Nanobody recognition of a helix and loop surface on YhcG

A phenylalanine at the end of a helix, just ahead of an acidic loop, is the most distinctive residue of this site on YhcG, a putative ABC transporter ATP-binding protein from Marinococcus. Nothing here is measured: the structures are predicted, and each outcome is a computed judgement of the interface.

Target sequence: MITFDGVTKKFLNHTALENVTIEIPAKGVTGVVGENGSGKSTLLKLAGGLLRPDKGEVTYKGAPVSRKDSSRIAYLSENDHIYAFFRIDELINYQASQFPDFNKQRAYDMLDFMNLDPAQRIKTLSKGNRGRVKIVVTLAREAELLLLDEPLSGLDPIVRRSIIQSLVSFVDVEAQGVLISTHEVSEMDPLLDRVLVLRQQHVLDMEDSEAIREQFGVDTAGWMEHIYARERNVY

Starting nanobody: QLQLVESGGGLVQAGGSMRLSCAASRNIRYWEVGWHRQAPGKQRELVAKILLFFPDYADSVKGRFTISRDNTKNTVYLQMNSLKVEDTAVYYCAAFRRRGGLDYWGQGTQVTVSS

Predicted starting complex, target first:
């Protein structure tokens, strides 16, 4: 269980999250959904201990989250750049040297799954193939928690499909937790166990994907519109 | 443990259609689920598989068979159209999960295509 208790995070000219109180299951796939600028990246970084809250506390299994948790958490940033001068195999060796939990065999299995040549230089890769390499090195970690910030953004449909298929094939959702952010839920909806809705720096609601379909009788987009209508004029 | 139960098999004339169902005893959303078949005197072969909503088909059935899933019922379907006599086989549902190497099979259902 990842717990936010009265969490506020501010930057110089901007409140990124305000008074967030929520409990997020530490296993399975949670979709963090909202428009760009709603606080998605900040929520992920707080959950990973990469940021400290200005108010409140973030805990994992009852203990405060800190940068010490980097051995248990793998984070994929939307804007991460990877070392362009490496070959893919050199990047894998580097990751293995930096993270004791890095599984090289899984990394190579994933490269084969995505039809990537380990000998190719990263600087020669398309944007789509750089996105695939980012996924490989992130999912090759034996982390308890995987934090994926807009992993499909700016990628063509074929690349997005391969990334979604890799998530399902190489993540153990019974042992690992995944927080995955997106501003467009429809492609990821089949992957999600639950949906957390962010809007204008606030968490509006969180609900199980199955409950959305069964209890509310709508798809996730329809449920989000209901939540937005409910919260109109509060924000 | 995961149990898989196939249904929908039987006798059909060539050119006809048939739908097979594979009901799982629990949630299979993250599992790769597929249909395999074994004709008399032949080895078992993959017919179709699906991961989430991404299907993949053997060349011999492309354009004739469609695999789909309904996760609310934990069920995977194989719609078989334009059936041929060579489609006659026992059809097995199988579920596979790459992490952990888990592999479960149903008991099979007979499909017979008569000329």
């Amino acid at each position: 269980m990842i717990t936010f208790d009265g969490v506020t995070k501010k930057f110089l000219n901007h409140t990124a999250l305000e008074n967030v109180t929520i409990e997020i299951p530490a296993k399975g796939v949670t979709g963090v959904v909202g428009e760009n600028g709603s606080g998605k990246s900040t929520l992920l970084k707080l959950a990973g201990g990469l940021l400290r809250p200005d108010k409140g506390e973030v805990t994992y299994k009852g203990a405060p989250v800190s940068r010490k948790d980097s051995s248990r958490i793998a984070y994929l940033s939307e804007n991460d750049h990877i070392y362009a001068f490496f070959r893919i195999d050199e990047l894998i060796n580097y990751q293995a040297s930096q993270f004791p939990d890095f599984n090289k065999q899984r990394a190579y299995d994933m490269l084969d799954f995505m039809n990537l040549d380990p000998a190719q230089r990263i600087k020669t890769l398309s944007k789509g193939n750089r996105g695939r390499v980012k996924i490989v090195v992130t999912l090759a970690r034996e982390a308890e928690l995987l934090l994926l910030d807009e992993p499909l953004s700016g990628l063509d449909p074929i690349v997005r499909r391969s990334i979604i298929q890799s998530l399902v094939s190489f993540v153990d959702v019974e042992a690992q937790g995944v927080l995955i952010s997106t501003h467009e839920v429809s492609e990821m909806d089949p992957l999600l166990d639950r949906v957390l809705v962010l809007r204008q720096q606030h968490v509006l609601d969180m609900e199980d994907s199955e409950a959305i379909r069964e209890q509310f009788g709508v798809d996730t987009a329809g449920w989000m519109e209901h939540i937005y209508a409910r919260e109109r004029n509060v924000y | 443990q995961l149990q898989l139960v196939e249904s929908g098999g039987g006798l059909v004339q060539a050119g006809g259609s048939m739908r097979l169902s594979c009901a799982a005893s629990r949630n299979i959303r993250y599992w790769e689920v597929g249909w395999h078949r074994q004709a008399p005197g032949k080895q078992r072969e993959l017919v179709a598989k699906i991961l989430l909503f991404f299907p993949d088909y053997a060349d011999s059935v492309k354009g004739r068979f469609t695999i789909s899933r309904d996760n609310t019922k934990n069920t995977v379907y194989l719609q078989m159209n334009s059936l041929k006599v060579e489609d006659t086989a026992v059809y097995y549902c199988a579920a596979f999960r790459r992490r952990g190497g888990l592999d479960y099979w149903g008991q099979g259902t007979q499909v017979t295509v008569s000329s």

That phenylalanine is target F170. Its helix also carries V168, the loop carries D172 and E174, and a second stretch runs from P190 to D193. Numbering is sequential along each chain and follows no antibody scheme. All replacements are in the binder, and the starting nanobody is the first running best.

1. L to Y at position 52, in CDR2, ranks worse. The leucine rests against target V168 and P190. The mutant has no reliably predicted pose, so a poor fit of the larger, more polar ring is only an inference.

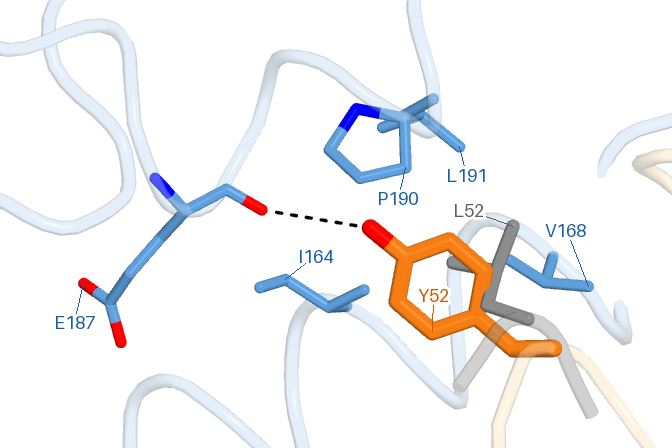
L to Y at position 52 near target V168 and P190, with the old side chain gray, the new one orange and the target's residues blue. Dashes in these pictures mark polar contacts in a single prediction; the text follows the consensus of the predictions, so the two can differ.

2. R to K at position 97 and R to Q at position 98, both in CDR3, together rank far worse. Binder R97 hydrogen-bonds to the backbone of target V171, and R98 lies against target S169 and F170. Shorter side chains may not reach these partners, but the model cannot place this mutant with confidence.

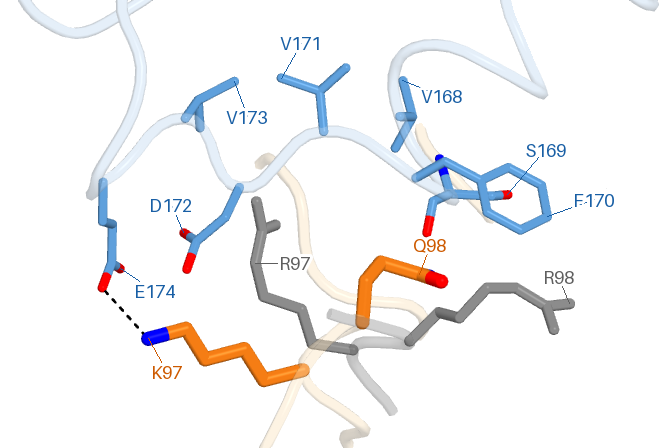
R to K at position 97 and R to Q at position 98, beside target S169, F170 and V171.

3. With P to Y at position 55 in CDR2 and R to K at position 99 in CDR3, the mutant ranks far worse. The proline only grazes target R161. The arginine lies against target R106, F170 and D172, forms a salt bridge with E142, and hydrogen-bonds to Q176 and the F170 backbone. No dependable structure shows which replacement matters.

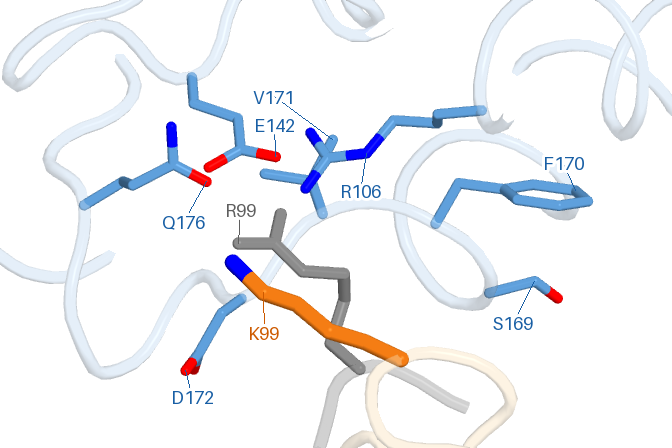
R to K at position 99, among target R106, E142, F170 and Q176.

4. L to V at position 51, in CDR2, ranks far worse. The leucine sits on Q165 and V168 of the target helix. Valine is also hydrophobic but shorter and branched nearer the backbone, so reach or shape probably matters, although the mutant's pose is uncertain.

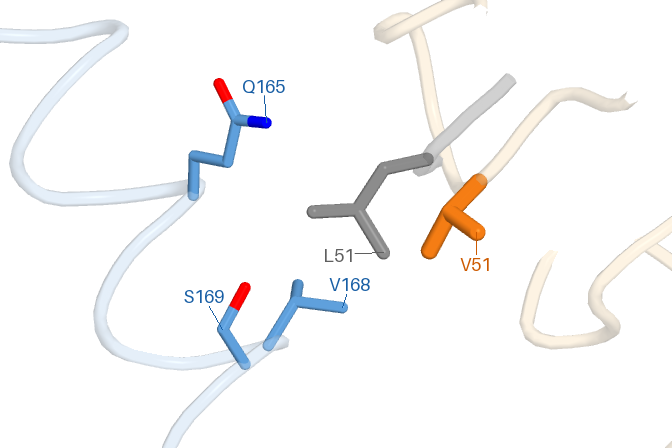
L to V at position 51, beside target Q165 and V168.

5. Y to R at position 30 in CDR1, combined with G to R at position 100 in CDR3, ranks better. The tyrosine touches target V168, V173, L191 and D193. Its replacement packs less widely, but keeps the V173 contact and a hydrogen bond to the L191 backbone, and trades a hydrogen bond with D193 for a salt bridge. Where glycine has no steady partner, binder R100 pairs with target D172 and E174. Both arginines plausibly complement the acidic surface, and both are carried forward.

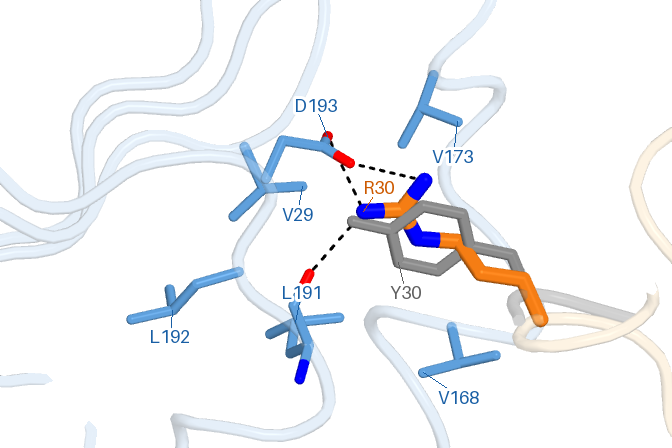
Y to R at position 30, near target V173, L191 and D193.

6. The mutant with F to H at position 54 in CDR2 and R to L at position 99 ranks worse than the new running best. Histidine keeps the phenylalanine's contact with target R161 but loses Q165. Leucine still touches target F170 and D172 but gives up the arginine's salt bridge and hydrogen bonds. Binder R97 also loses the salt bridge it now makes with target E174. Any of these losses could contribute.

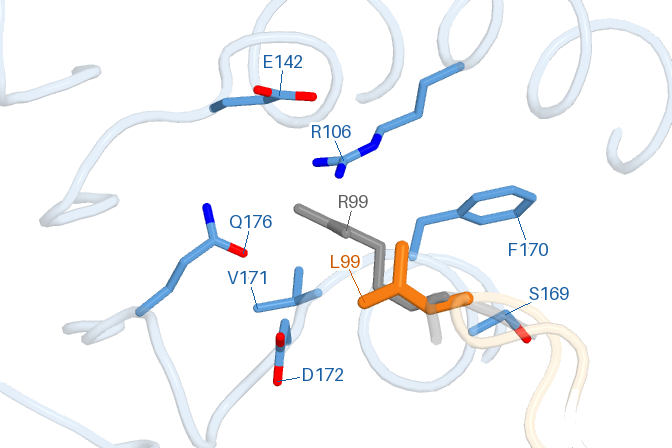
R to L at position 99, among target E142, F170 and D172.

7. R to Y at position 97 with R to A at position 99 ranks better. The tyrosine exchanges the salt bridge to target E174 for packing and a hydrogen bond with D172, while binder R26 takes up E174 and binder R30 gains target V168. Alanine loses the bridge to target E142 but retains contact with F170 and D172 and a main-chain hydrogen bond with S169. It also removes a positive charge beside target R106. That may help, though the previous mutant removes it too and ranks worse. Both replacements join the running best.

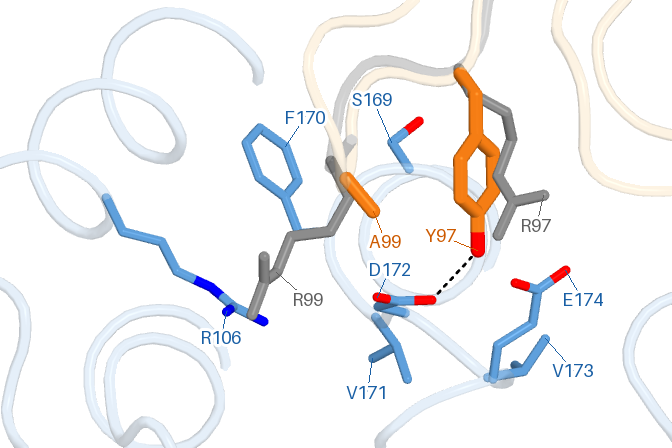
R to Y at position 97 and R to A at position 99, near target R106, F170, D172 and E174.

8. In CDR1, R to I at position 29 and R to K at position 30 rank worse as a pair. Lysine reproduces the contacts of binder R30. Isoleucine finds no steady partner, whereas binder R29 pairs with target D193 and hydrogen-bonds to the backbone of P190 and L192. Position 29 is therefore the likelier cause, though it is not tested alone.

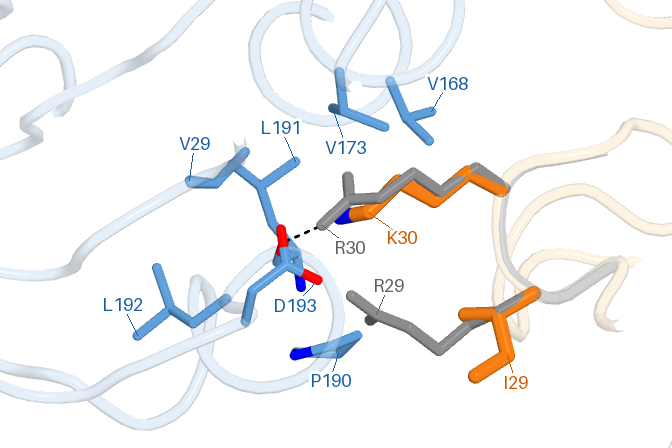
R to I at position 29 and R to K at position 30, beside target P190 through D193.

9. R to I at position 30 ranks worse. Isoleucine still touches target V173 but loses V168, the hydrogen bond to the L191 backbone and the D193 salt bridge. Binder Y97 also loses its hydrogen bond to target D172. New hydrogen bonds from binder R29 and P55 apparently do not compensate, suggesting that position 30 benefits from a long chain with a charged tip.

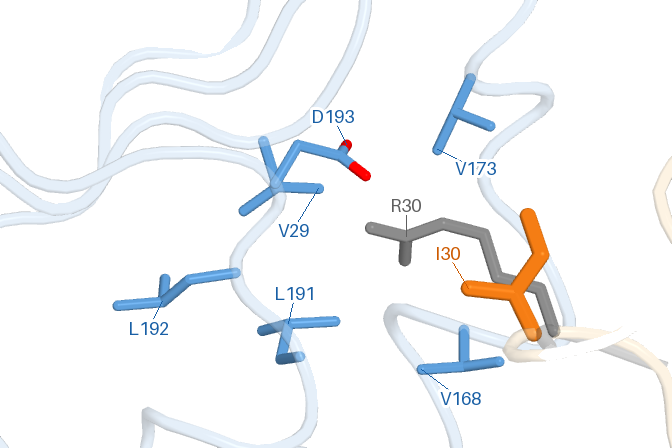
R to I at position 30, near target V168, V173 and D193.

10. R to K at position 26, in CDR1, ranks about the same, and the running best keeps its arginine. The salt bridge with target E174 disappears, as does the hydrogen bond from binder Y97 to target D172, while the backbone of binder P55 gains one to target R161. The bridge seems dispensable, perhaps because binder R100 also engages E174.

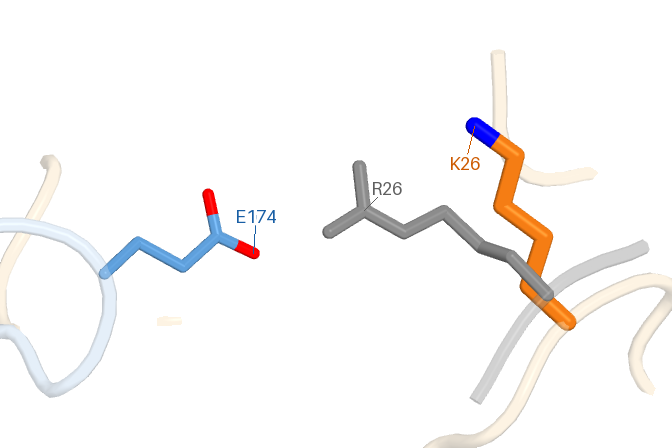
R to K at position 26, beside target E174.

11. Combining R to G at position 30 with A to Y at position 99 gives a mutant that ranks far worse. Glycine has no side chain to offer target L191 and D193, and tyrosine may crowd the space alanine occupies beside target F170 and D172. Without a trustworthy pose, both explanations remain conjecture.

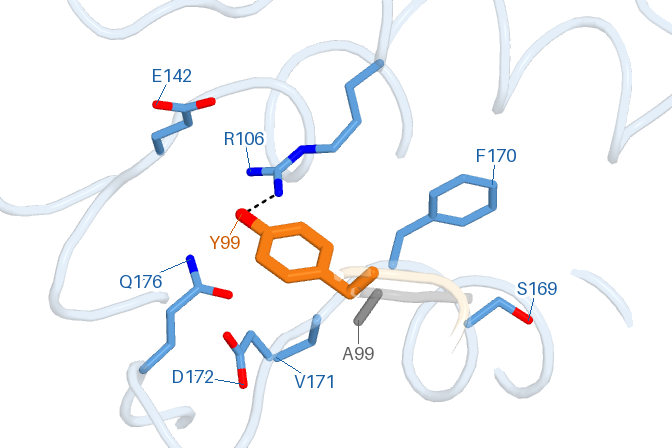
A to Y at position 99, among target R106, F170 and D172.

12. L to F at position 52 with A to R at position 99 ranks far worse. Phenylalanine adds target I164 and L191 to the leucine's contacts, but binder L51 loses target V168 and binder Y97 loses its hydrogen bond to target D172. Arginine also adds contacts, while returning a positive charge to the vicinity of target R106. A displaced neighbour, charge repulsion or both may outweigh the extra packing.

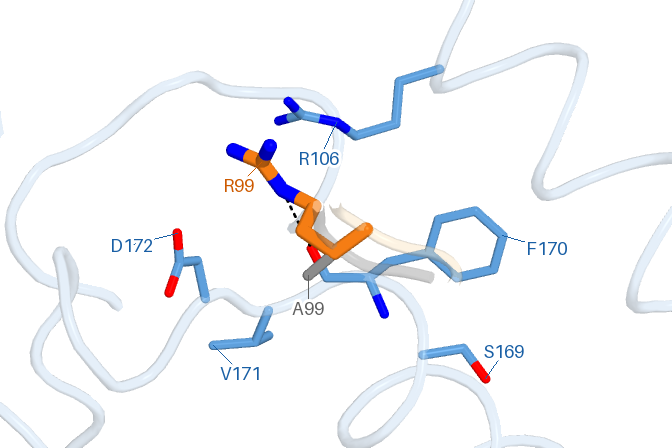
A to R at position 99, near target R106, F170 and V171.

13. The CDR3 mutant with Y to W at position 97 and R to Y at position 100 ranks far worse. Tryptophan leaves target D172 and merely brushes V168, S169 and V171. The new tyrosine hydrogen-bonds to target D172 but cannot supply the arginine's salt bridges to D172 and E174. Binder R30 and A99 lose some packing too. A poorer match to the acidic loop is a reasonable reading.

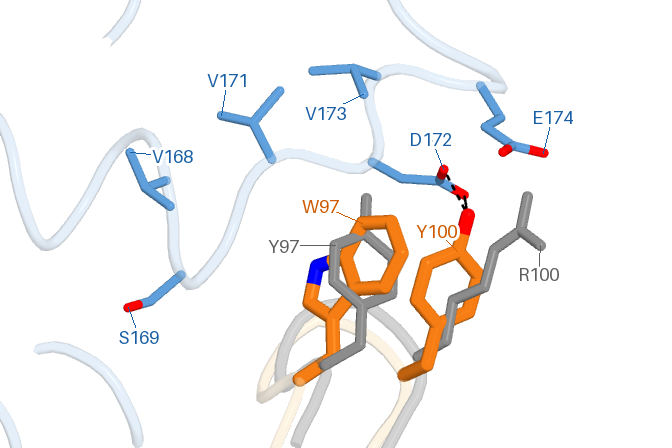
Y to W at position 97 and R to Y at position 100, beside target D172 and E174.

14. Y to R at position 97 together with A to N at position 99 ranks far worse. Asparagine adds hydrogen bonds to the backbone of target V168 and V171, but arginine loses the tyrosine's hold on D172 and finds no lasting alternative. Binder R26 loses its salt bridge, and binder R30 and R100 lose some packing. The local gain may come at the expense of the surrounding fit.

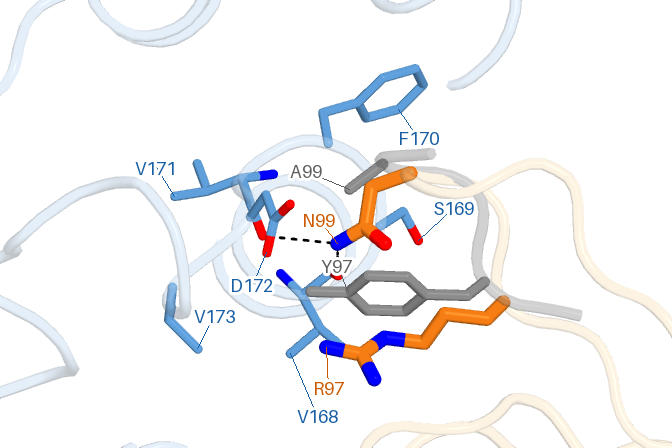
Y to R at position 97 and A to N at position 99, near target V168, V171 and D172.

15. F to I at position 53, in CDR2, ranks better and is kept. Both side chains rest on target P190, so the contacts do not explain the difference.

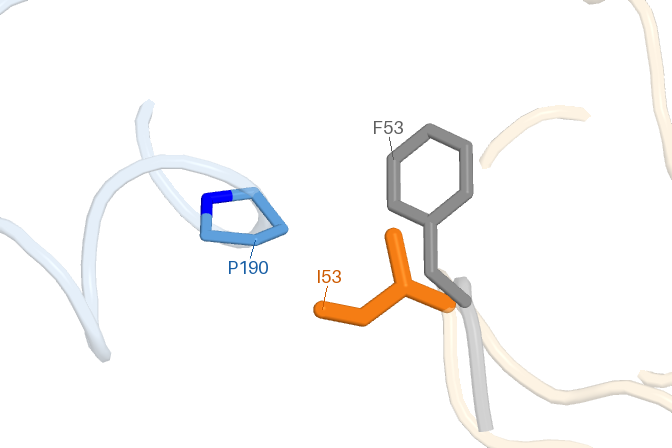
F to I at position 53, beside target P190.

This last mutant is the overall best. It differs from the start by binder R30, I53, Y97, A99 and R100, ranks far better than the start, and has a confidently predicted interface.

Final nanobody: QLQLVESGGGLVQAGGSMRLSCAASRNIRRWEVGWHRQAPGKQRELVAKILLIFPDYADSVKGRFTISRDNTKNTVYLQMNSLKVEDTAVYYCAAFYRARGLDYWGQGTQVTVSS

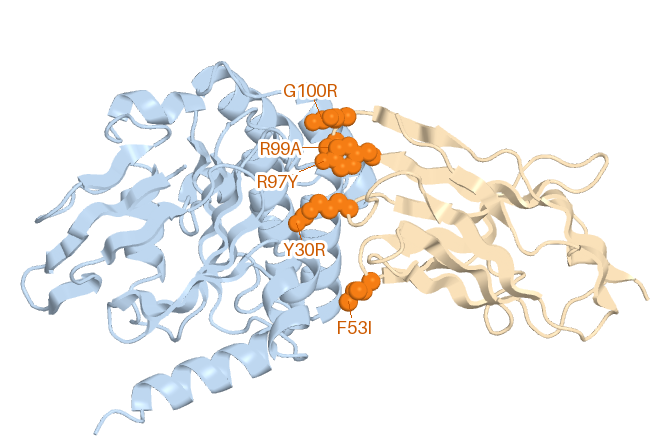
The final complex, with the target pale blue, the binder pale orange and the side chains that differ from the start as orange spheres.

The predictions favor a binder that joins a hydrophobic CDR2 to positive charges aimed at the target's acidic residues. Leucines at binder positions 51 and 52 cover target V168, isoleucine at 53 meets P190, and phenylalanine at 54 lies along R161, I164 and Q165. Arginines at binder positions 29 and 30 engage target D193 and the nearby backbone. In CDR3, the favored combination is tyrosine at 97 against target D172, arginine at 98 and alanine at 99 against F170, and arginine at 100 pairing with D172 and E174, although these positions are only ever changed in pairs of replacements.

The predictions disfavor valine at position 51, an aromatic ring at 52 and isoleucine at 30. Less certainly, because other replacements accompany them, they also weigh against removing the charge at 29 or 100 and against a bulky or positive side chain at 99, next to target R106.